Side-chain replacements in a nanobody against a HEPN domain protein

The target was a HEPN domain-containing protein from Thermococci: MEEEMLRKINEYIESGDEYFKEGDYRLAFRSYLEAMYSISVYLIYRDLGMLLPPSGALGMVKIRYPDIYEVVEKYLPYETRITSVDEAVVKSIREDLIKVYKENI

The starting binder was a nanobody of 116 residues: QVQLVESGGGLVQPGGRLRLSCAASGFVFEVADMQWYRQSPGTERELVAAIDGGGSSTDYGDSVKGRFTISRDNAKTTVYLEMNSLKPEDTATYYCSAALKRGEYWGRGTQVTVSS

Predicted starting complex, target first:
Amino acid sequence: MEEEMLRKINEYIESGDEYFKEGDYRLAFRSYLEAMYSISVYLIYRDLGMLLPPSGALGMVKIRYPDIYEVVEKYLPYETRITSVDEAVVKSIREDLIKVYKENI
Amino acid sequence: QVQLVESGGGLVQPGGRLRLSCAASGFVFEVADMQWYRQSPGTERELVAAIDGGGSSTDYGDSVKGRFTISRDNAKTTVYLEMNSLKPEDTATYYCSAALKRGEYWGRGTQVTVSS
Repeated sequence: MEEEMLRKINEYIESGDEYFKEGDYRLAFRSYLEAMYSISVYLIYRDLGMLLPPSGALGMVKIRYPDIYEVVEKYLPYETRITSVDEAVVKSIREDLIKVYKENI
Repeated sequence: QVQLVESGGGLVQPGGRLRLSCAASGFVFEVADMQWYRQSPGTERELVAAIDGGGSSTDYGDSVKGRFTISRDNAKTTVYLEMNSLKPEDTATYYCSAALKRGEYWGRGTQVTVSS
């Protein structure tokens, strides 16, 4: 279970990197945001033993890992404003994602 | 799965040079500190060189300072060890390792033999 969750995180990051190289910034952004959700699910499972869907895991992350929640919350508005996603936004979410990954994975 | 695969070892004369490579997969390479260790039969494994995830900070064992250079290429997910002015005492199995928050991972090693 944990190895599958870790594989999913890595796959989203790799997909995001590939889309970024291709100039598909909206797809890159979505992949990185999915990686954030997958990290949230993993951390709640690892530390609290709870297997939650992304929305439930994110609710628990707000309480248990407020620093991570702040990062995710920063990018949530772009889900409904995907036309506002450009190269700069994608670089920003990737940088934040890599920091979260390094500090927790 | 974290995988580390060393290559580039071999037999070389004293004073010679070799370049070791370690190809990495199964993790976000740029976040991991990478290291080279070596071990001769009957000895403890010793640190040869280390490089941080960003590539800006390096460290070396005293016996290799000035002769060996560690570097990394994050685009190729590969870490290197340039070995110059090789001596018989450099003969060992060389191991690549990756340090992640989850733990430390090791390759199977590549043999370097320095002999006339």

The site was mostly helical, with the target's L6, N10, I13 and D17 lying alongside its final stretch, from R94 to I105. In the nanobody's CDR1 loop, the G26 backbone hydrogen-bonded to target N10, V28 rested against I13 and Y101, E30 formed a salt bridge with R94, and V31 touched Y101 and K102. In CDR3, K101 lay against target N104 and I105, and R102 against L6 and I105. Numbering runs sequentially along each chain and follows no antibody scheme. All structures and outcomes here were computed, and nothing was measured.

The first variant combined G26D and E30T, and it was predicted to bind far worse than the start. The replacements put a charged side chain where glycine had approached target N10 and removed the carboxylate that had paired with R94. The model could no longer place the nanobody reliably, and either change could have been responsible.

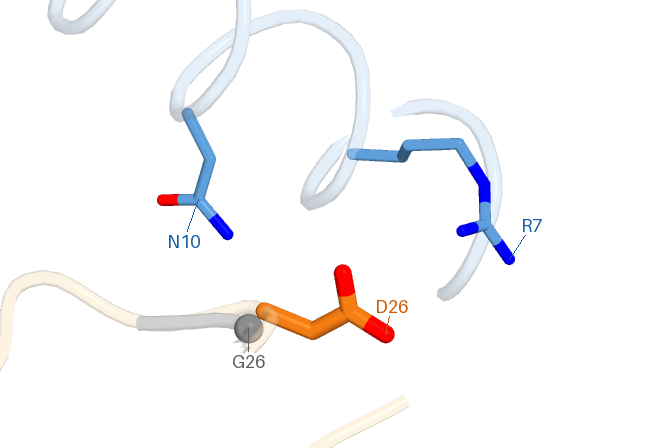
G26D is shown near target R7 and N10, with the old side chain in gray, the new one in orange and target residues in blue. Dashes in these pictures mark polar contacts in a single prediction; some don't hold up in repeat predictions, and the text doesn't count them.

Next came G26L with R102I, a pair predicted to be strongly deleterious. Leucine added bulk near target N10, while a short, branched isoleucine replaced the arginine that had reached L6 and I105. No dependable complex emerged to show which mattered more.

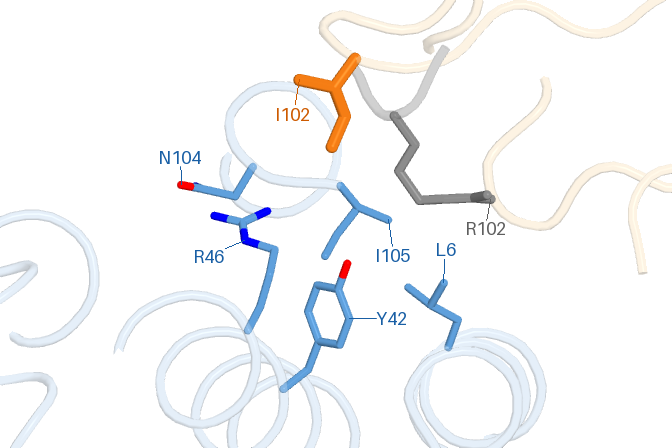
R102I is overlaid on the earlier design's pose, near target L6, Y42, R46, N104 and I105.

V28W, made alone, was predicted to bind better and became the running best. Tryptophan kept valine's contacts with target I13 and Y101, including the backbone hydrogen bond to Y101, and extended to L97 and I98. The larger ring probably covered more of this hydrophobic patch between the helices. Nearby, binder V31 shifted from target K102 to I98.

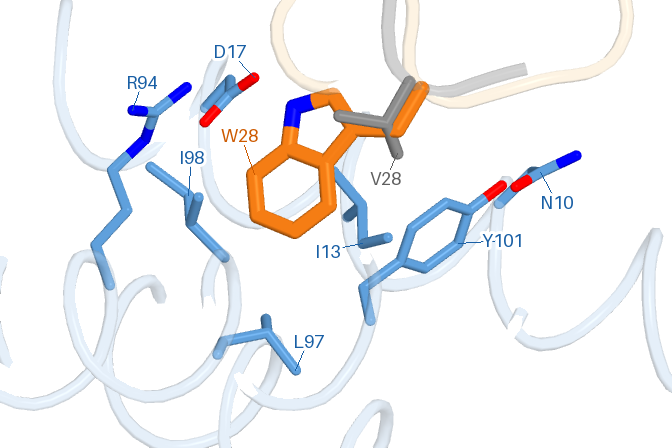
V28W is shown among target I13, D17, R94, L97, I98 and Y101.

Adding F27P and K101W to that design was predicted to destabilize the complex severely. Binder F27 had only grazed target N10 and Y101, whereas K101 had lain along E103, N104 and I105. Proline may have distorted CDR1, or tryptophan may have crowded the target's tail, but the variant's placement was too uncertain to tell.

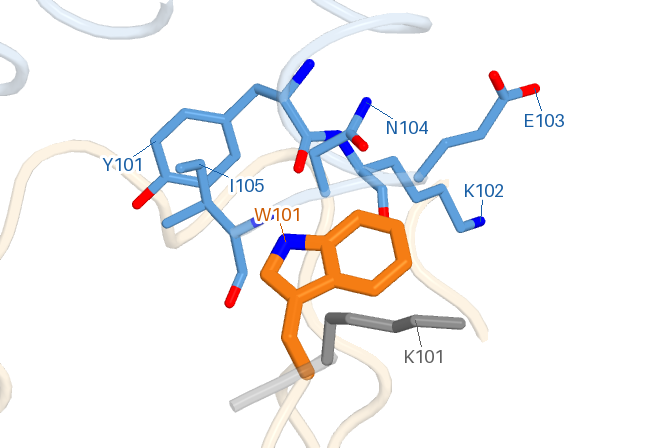
K101W is superimposed on the earlier design's pose, beside target residues Y101 through I105.

The CDR3 replacements R102Y and G103N were together predicted to be beneficial, and both were carried forward. Tyrosine gave up arginine's contact with target L6 and lay against N104 and I105, keeping the main-chain hydrogen bond with I105. Asparagine hydrogen-bonded to the I105 backbone, where glycine had made no lasting contact. Binder L100 also settled against target Y101 and I105, K101 left N104 and I105, and V31 returned from I98 to K102. A better hold on the target's last residue was a plausible cause, though neither replacement could be credited separately.

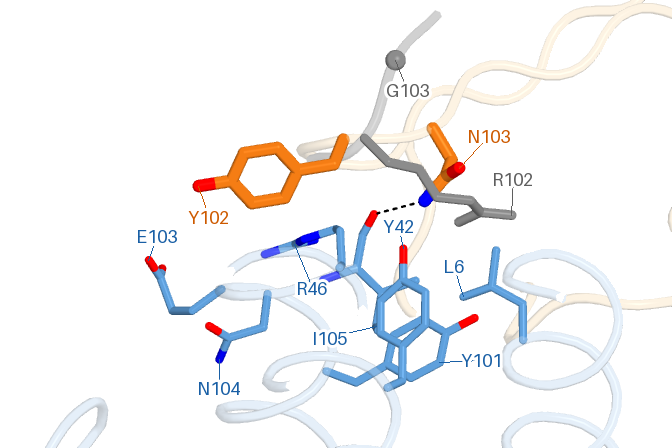
R102Y and G103N are shown with target L6, Y101, E103, N104 and I105.

At the same positions, Y102F with N103Y was predicted to bind much more weakly than the new running best. Phenylalanine kept the earlier contacts and added target R46. The tyrosine at 103 touched target L6 and I105 and hydrogen-bonded to Y42, but the bonds from that position to the I105 backbone disappeared. Binder K101 gained a bond to the target E103 backbone, while W28 lost its backbone bond to Y101. The new contacts apparently did not make up for the lost ones.

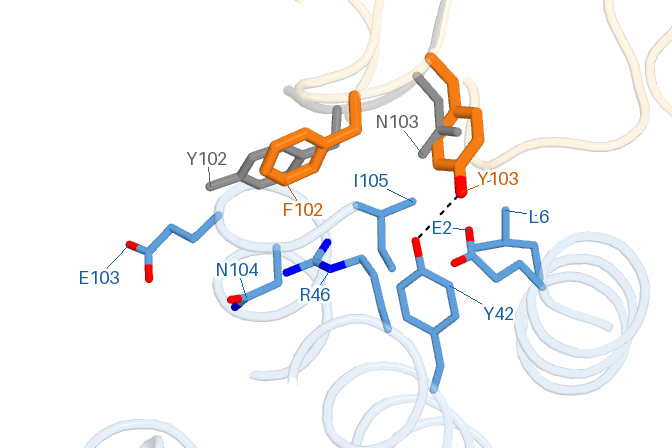
Y102F and N103Y are shown with target L6, Y42, R46, E103, N104 and I105.

F27I made the nanobody less likely to bind, by the model. Isoleucine still brushed target N10 but no longer Y101, and although binder V31 picked up I98, W28 again lost its backbone bond to Y101. This suggested that F27 helped position its neighbor despite having little contact of its own.

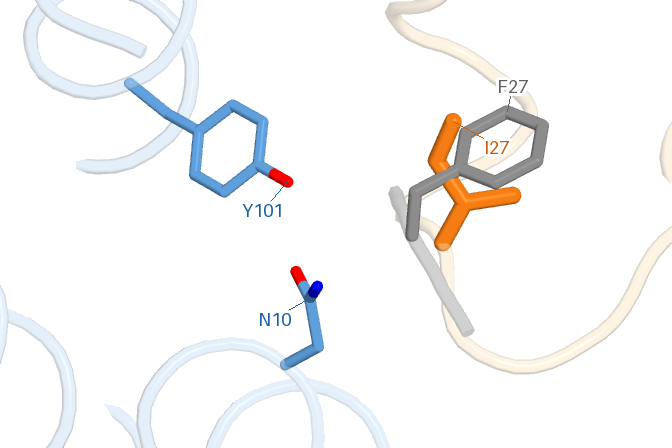
F27I is shown beside target N10 and Y101.

A variant carrying K101N and N103M was predicted to bind far worse. In the running best, binder K101 formed a salt bridge with target E103, and N103 bonded to the I105 backbone. The replacements removed both the positive charge and the polar amide at 103, and the model found no convincing arrangement for the complex.

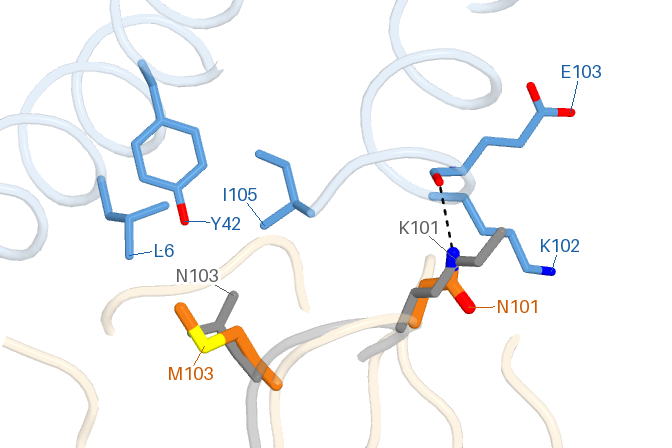
K101N and N103M are shown near target L6, Y42, K102, E103 and I105.

On its own, Y102I was predicted to be strongly deleterious. The tyrosine had rested on target N104 and I105, and with isoleucine there was no reliable docking. A side chain branched so near the backbone may have hindered the main-chain bond with I105, which arginine, tyrosine and phenylalanine had all allowed.

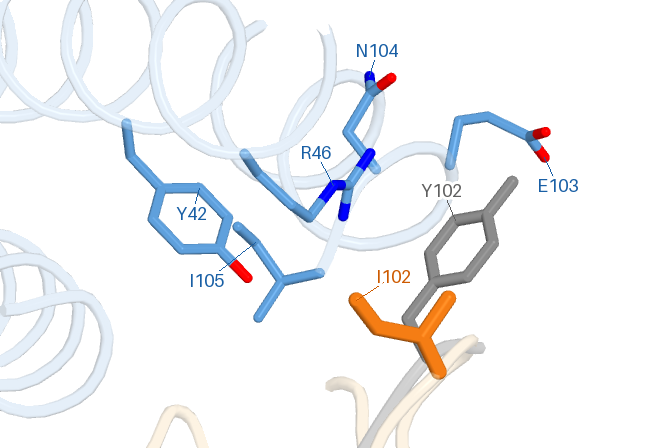
Y102I is overlaid on the earlier design's pose, near target Y42, R46, N104 and I105.

Back in CDR1, E30L was predicted to stabilize the complex, and it joined the running best. Glutamate had paired with target R94, but it had also sat close to the negatively charged D17. Leucine gave up the salt bridge and packed against I98, and binder W28 gained a hydrogen bond to D17. Relief of the repulsion, together with these new contacts, seemed to outweigh the lost ion pair.

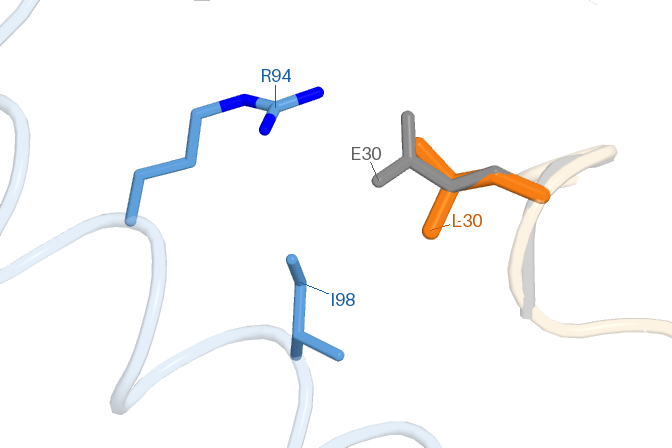
E30L is shown next to target R94 and I98.

W28V, which restored the original residue, was predicted to be about neutral, so tryptophan stayed. Valine held on to target I13, I98 and Y101 and kept the backbone bond to Y101. It lost R94, L97 and the bond to D17, and binder L30 came away from I98. The contacts did not explain why this cost so little. Tryptophan's earlier advantage may have depended on the surrounding sequence, which had since changed.

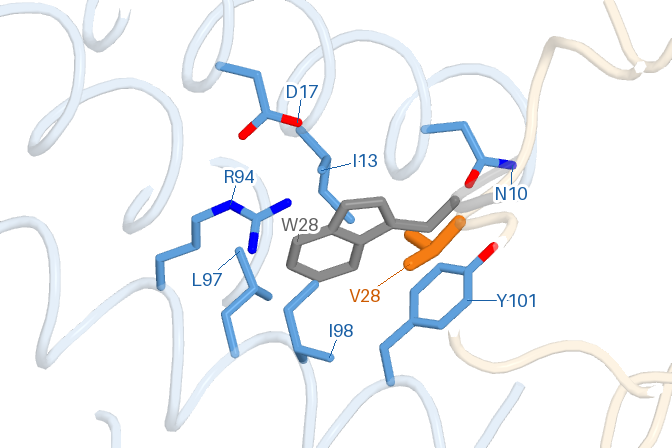
W28V is shown among target I13, D17, R94, L97, I98 and Y101.

With the single replacement G26N, the nanobody was predicted to bind much more weakly. The backbone bond to target N10 survived, but binder W28 lost its hydrogen bond to D17 and its contact with R94. Glycine's small size or flexibility may have allowed a loop shape that a side chain disturbed, which would also fit the earlier pairs containing G26D and G26L.

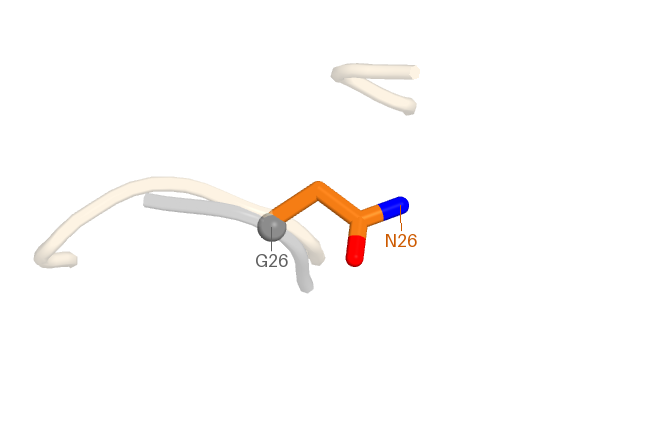
G26N is shown with no target residue near enough to be drawn.

The model judged W28E far less likely to bind. Tryptophan had covered target I13, L97, I98 and Y101, and the glutamate variant had no trustworthy position on the target. A carboxylate was probably a poor match for a largely nonpolar patch bordered by the acidic D17.

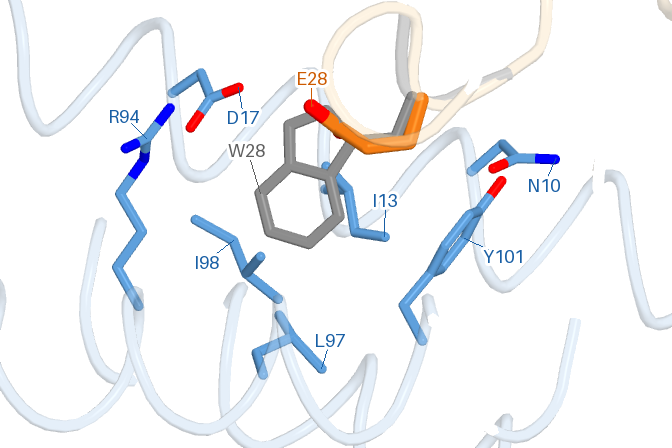
W28E is superimposed on the earlier design's pose, among target I13, D17, L97, I98 and Y101.

D33E was predicted to leave binding essentially unchanged and was not kept. Neither residue made steady contact with the target from this CDR1 position, so lengthening the side chain while keeping its charge presumably altered little.

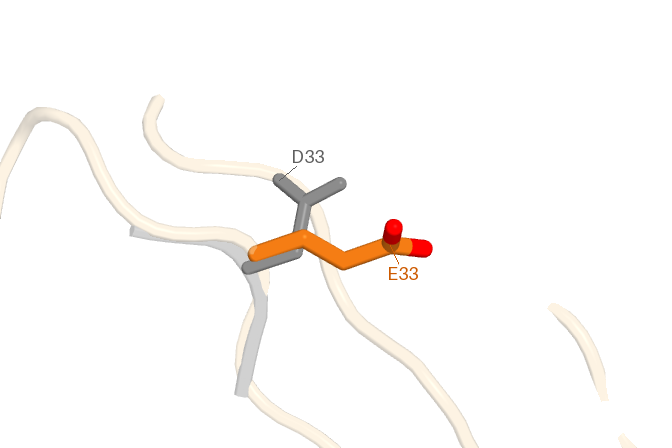
D33E is shown with no target residue within drawing distance.

Pairing F27M with K101N was predicted to destabilize the complex greatly. Methionine only skimmed target N10, and asparagine traded the salt bridge with E103 for a hydrogen bond to that residue's backbone. Binder W28 lost its bonds to target D17 and Y101, and V31 lost K102. With both loops affected, the cost could not be assigned to one replacement.

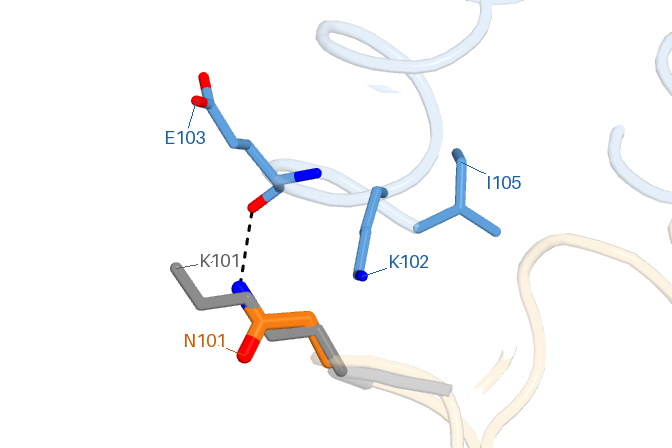
K101N is shown beside target K102, E103 and I105.

W28I together with L100I was predicted to bind far worse. Binder W28 had spanned the patch between the helices, and L100 had leaned on target Y101 and I105. Both positions stayed hydrophobic, yet the model could not settle on a complex. Shape may have mattered at either, although valine's showing at 28 argued against the loss of the ring as the whole explanation.

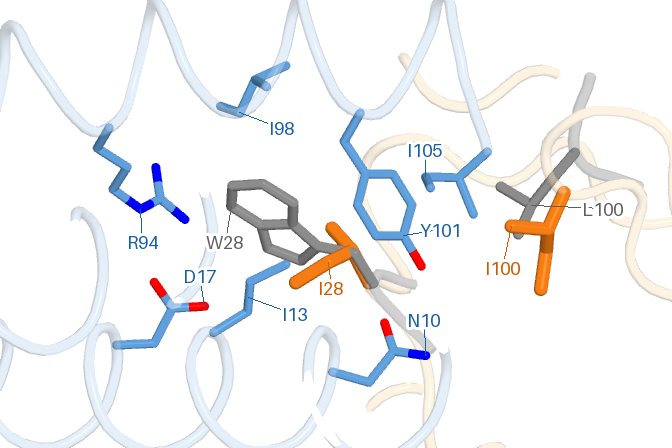
W28I and L100I are overlaid on the earlier design's pose, near target I13, D17, I98, Y101 and I105.

The best design overall carried V28W, E30L, R102Y and G103N, and it was predicted to bind far better than the start, with a confidently modelled interface. Its sequence was: QVQLVESGGGLVQPGGRLRLSCAASGFWFLVADMQWYRQSPGTERELVAAIDGGGSSTDYGDSVKGRFTISRDNAKTTVYLEMNSLKPEDTATYYCSAALKYNEYWGRGTQVTVSS

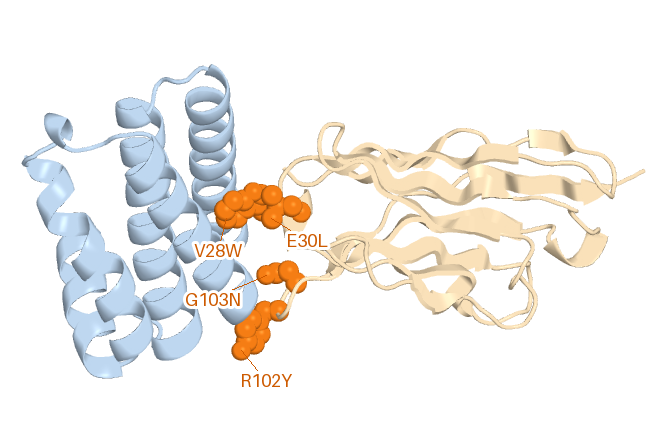
The whole final complex is shown with the target in pale blue, the binder in pale orange and the side chains that differ from the start as orange spheres.

Taken together, the predictions favored a binder that covered the target's hydrophobic patch with CDR1 and held the end of its chain with CDR3. In CDR1, that meant glycine at 26 beside target N10, phenylalanine at 27, and a nonpolar residue at 28 against I13, I98 and Y101, with its backbone bonded to Y101. Tryptophan served there, and valine did about as well once the other replacements were present. Leucine was preferred to glutamate at 30, next to a V31 that touched target Y101 and K102.

In CDR3, the favored design had leucine at 100 against target Y101 and I105, lysine at 101 facing E103, and tyrosine at 102 and asparagine at 103 bonded to the I105 backbone. Of these, only 102 was ever changed alone. The predictions argued against a side chain at 26, an acidic residue near target D17, isoleucine at 27 or 102, and extra packing gained at the expense of the backbone hydrogen bonds to target Y101 and I105.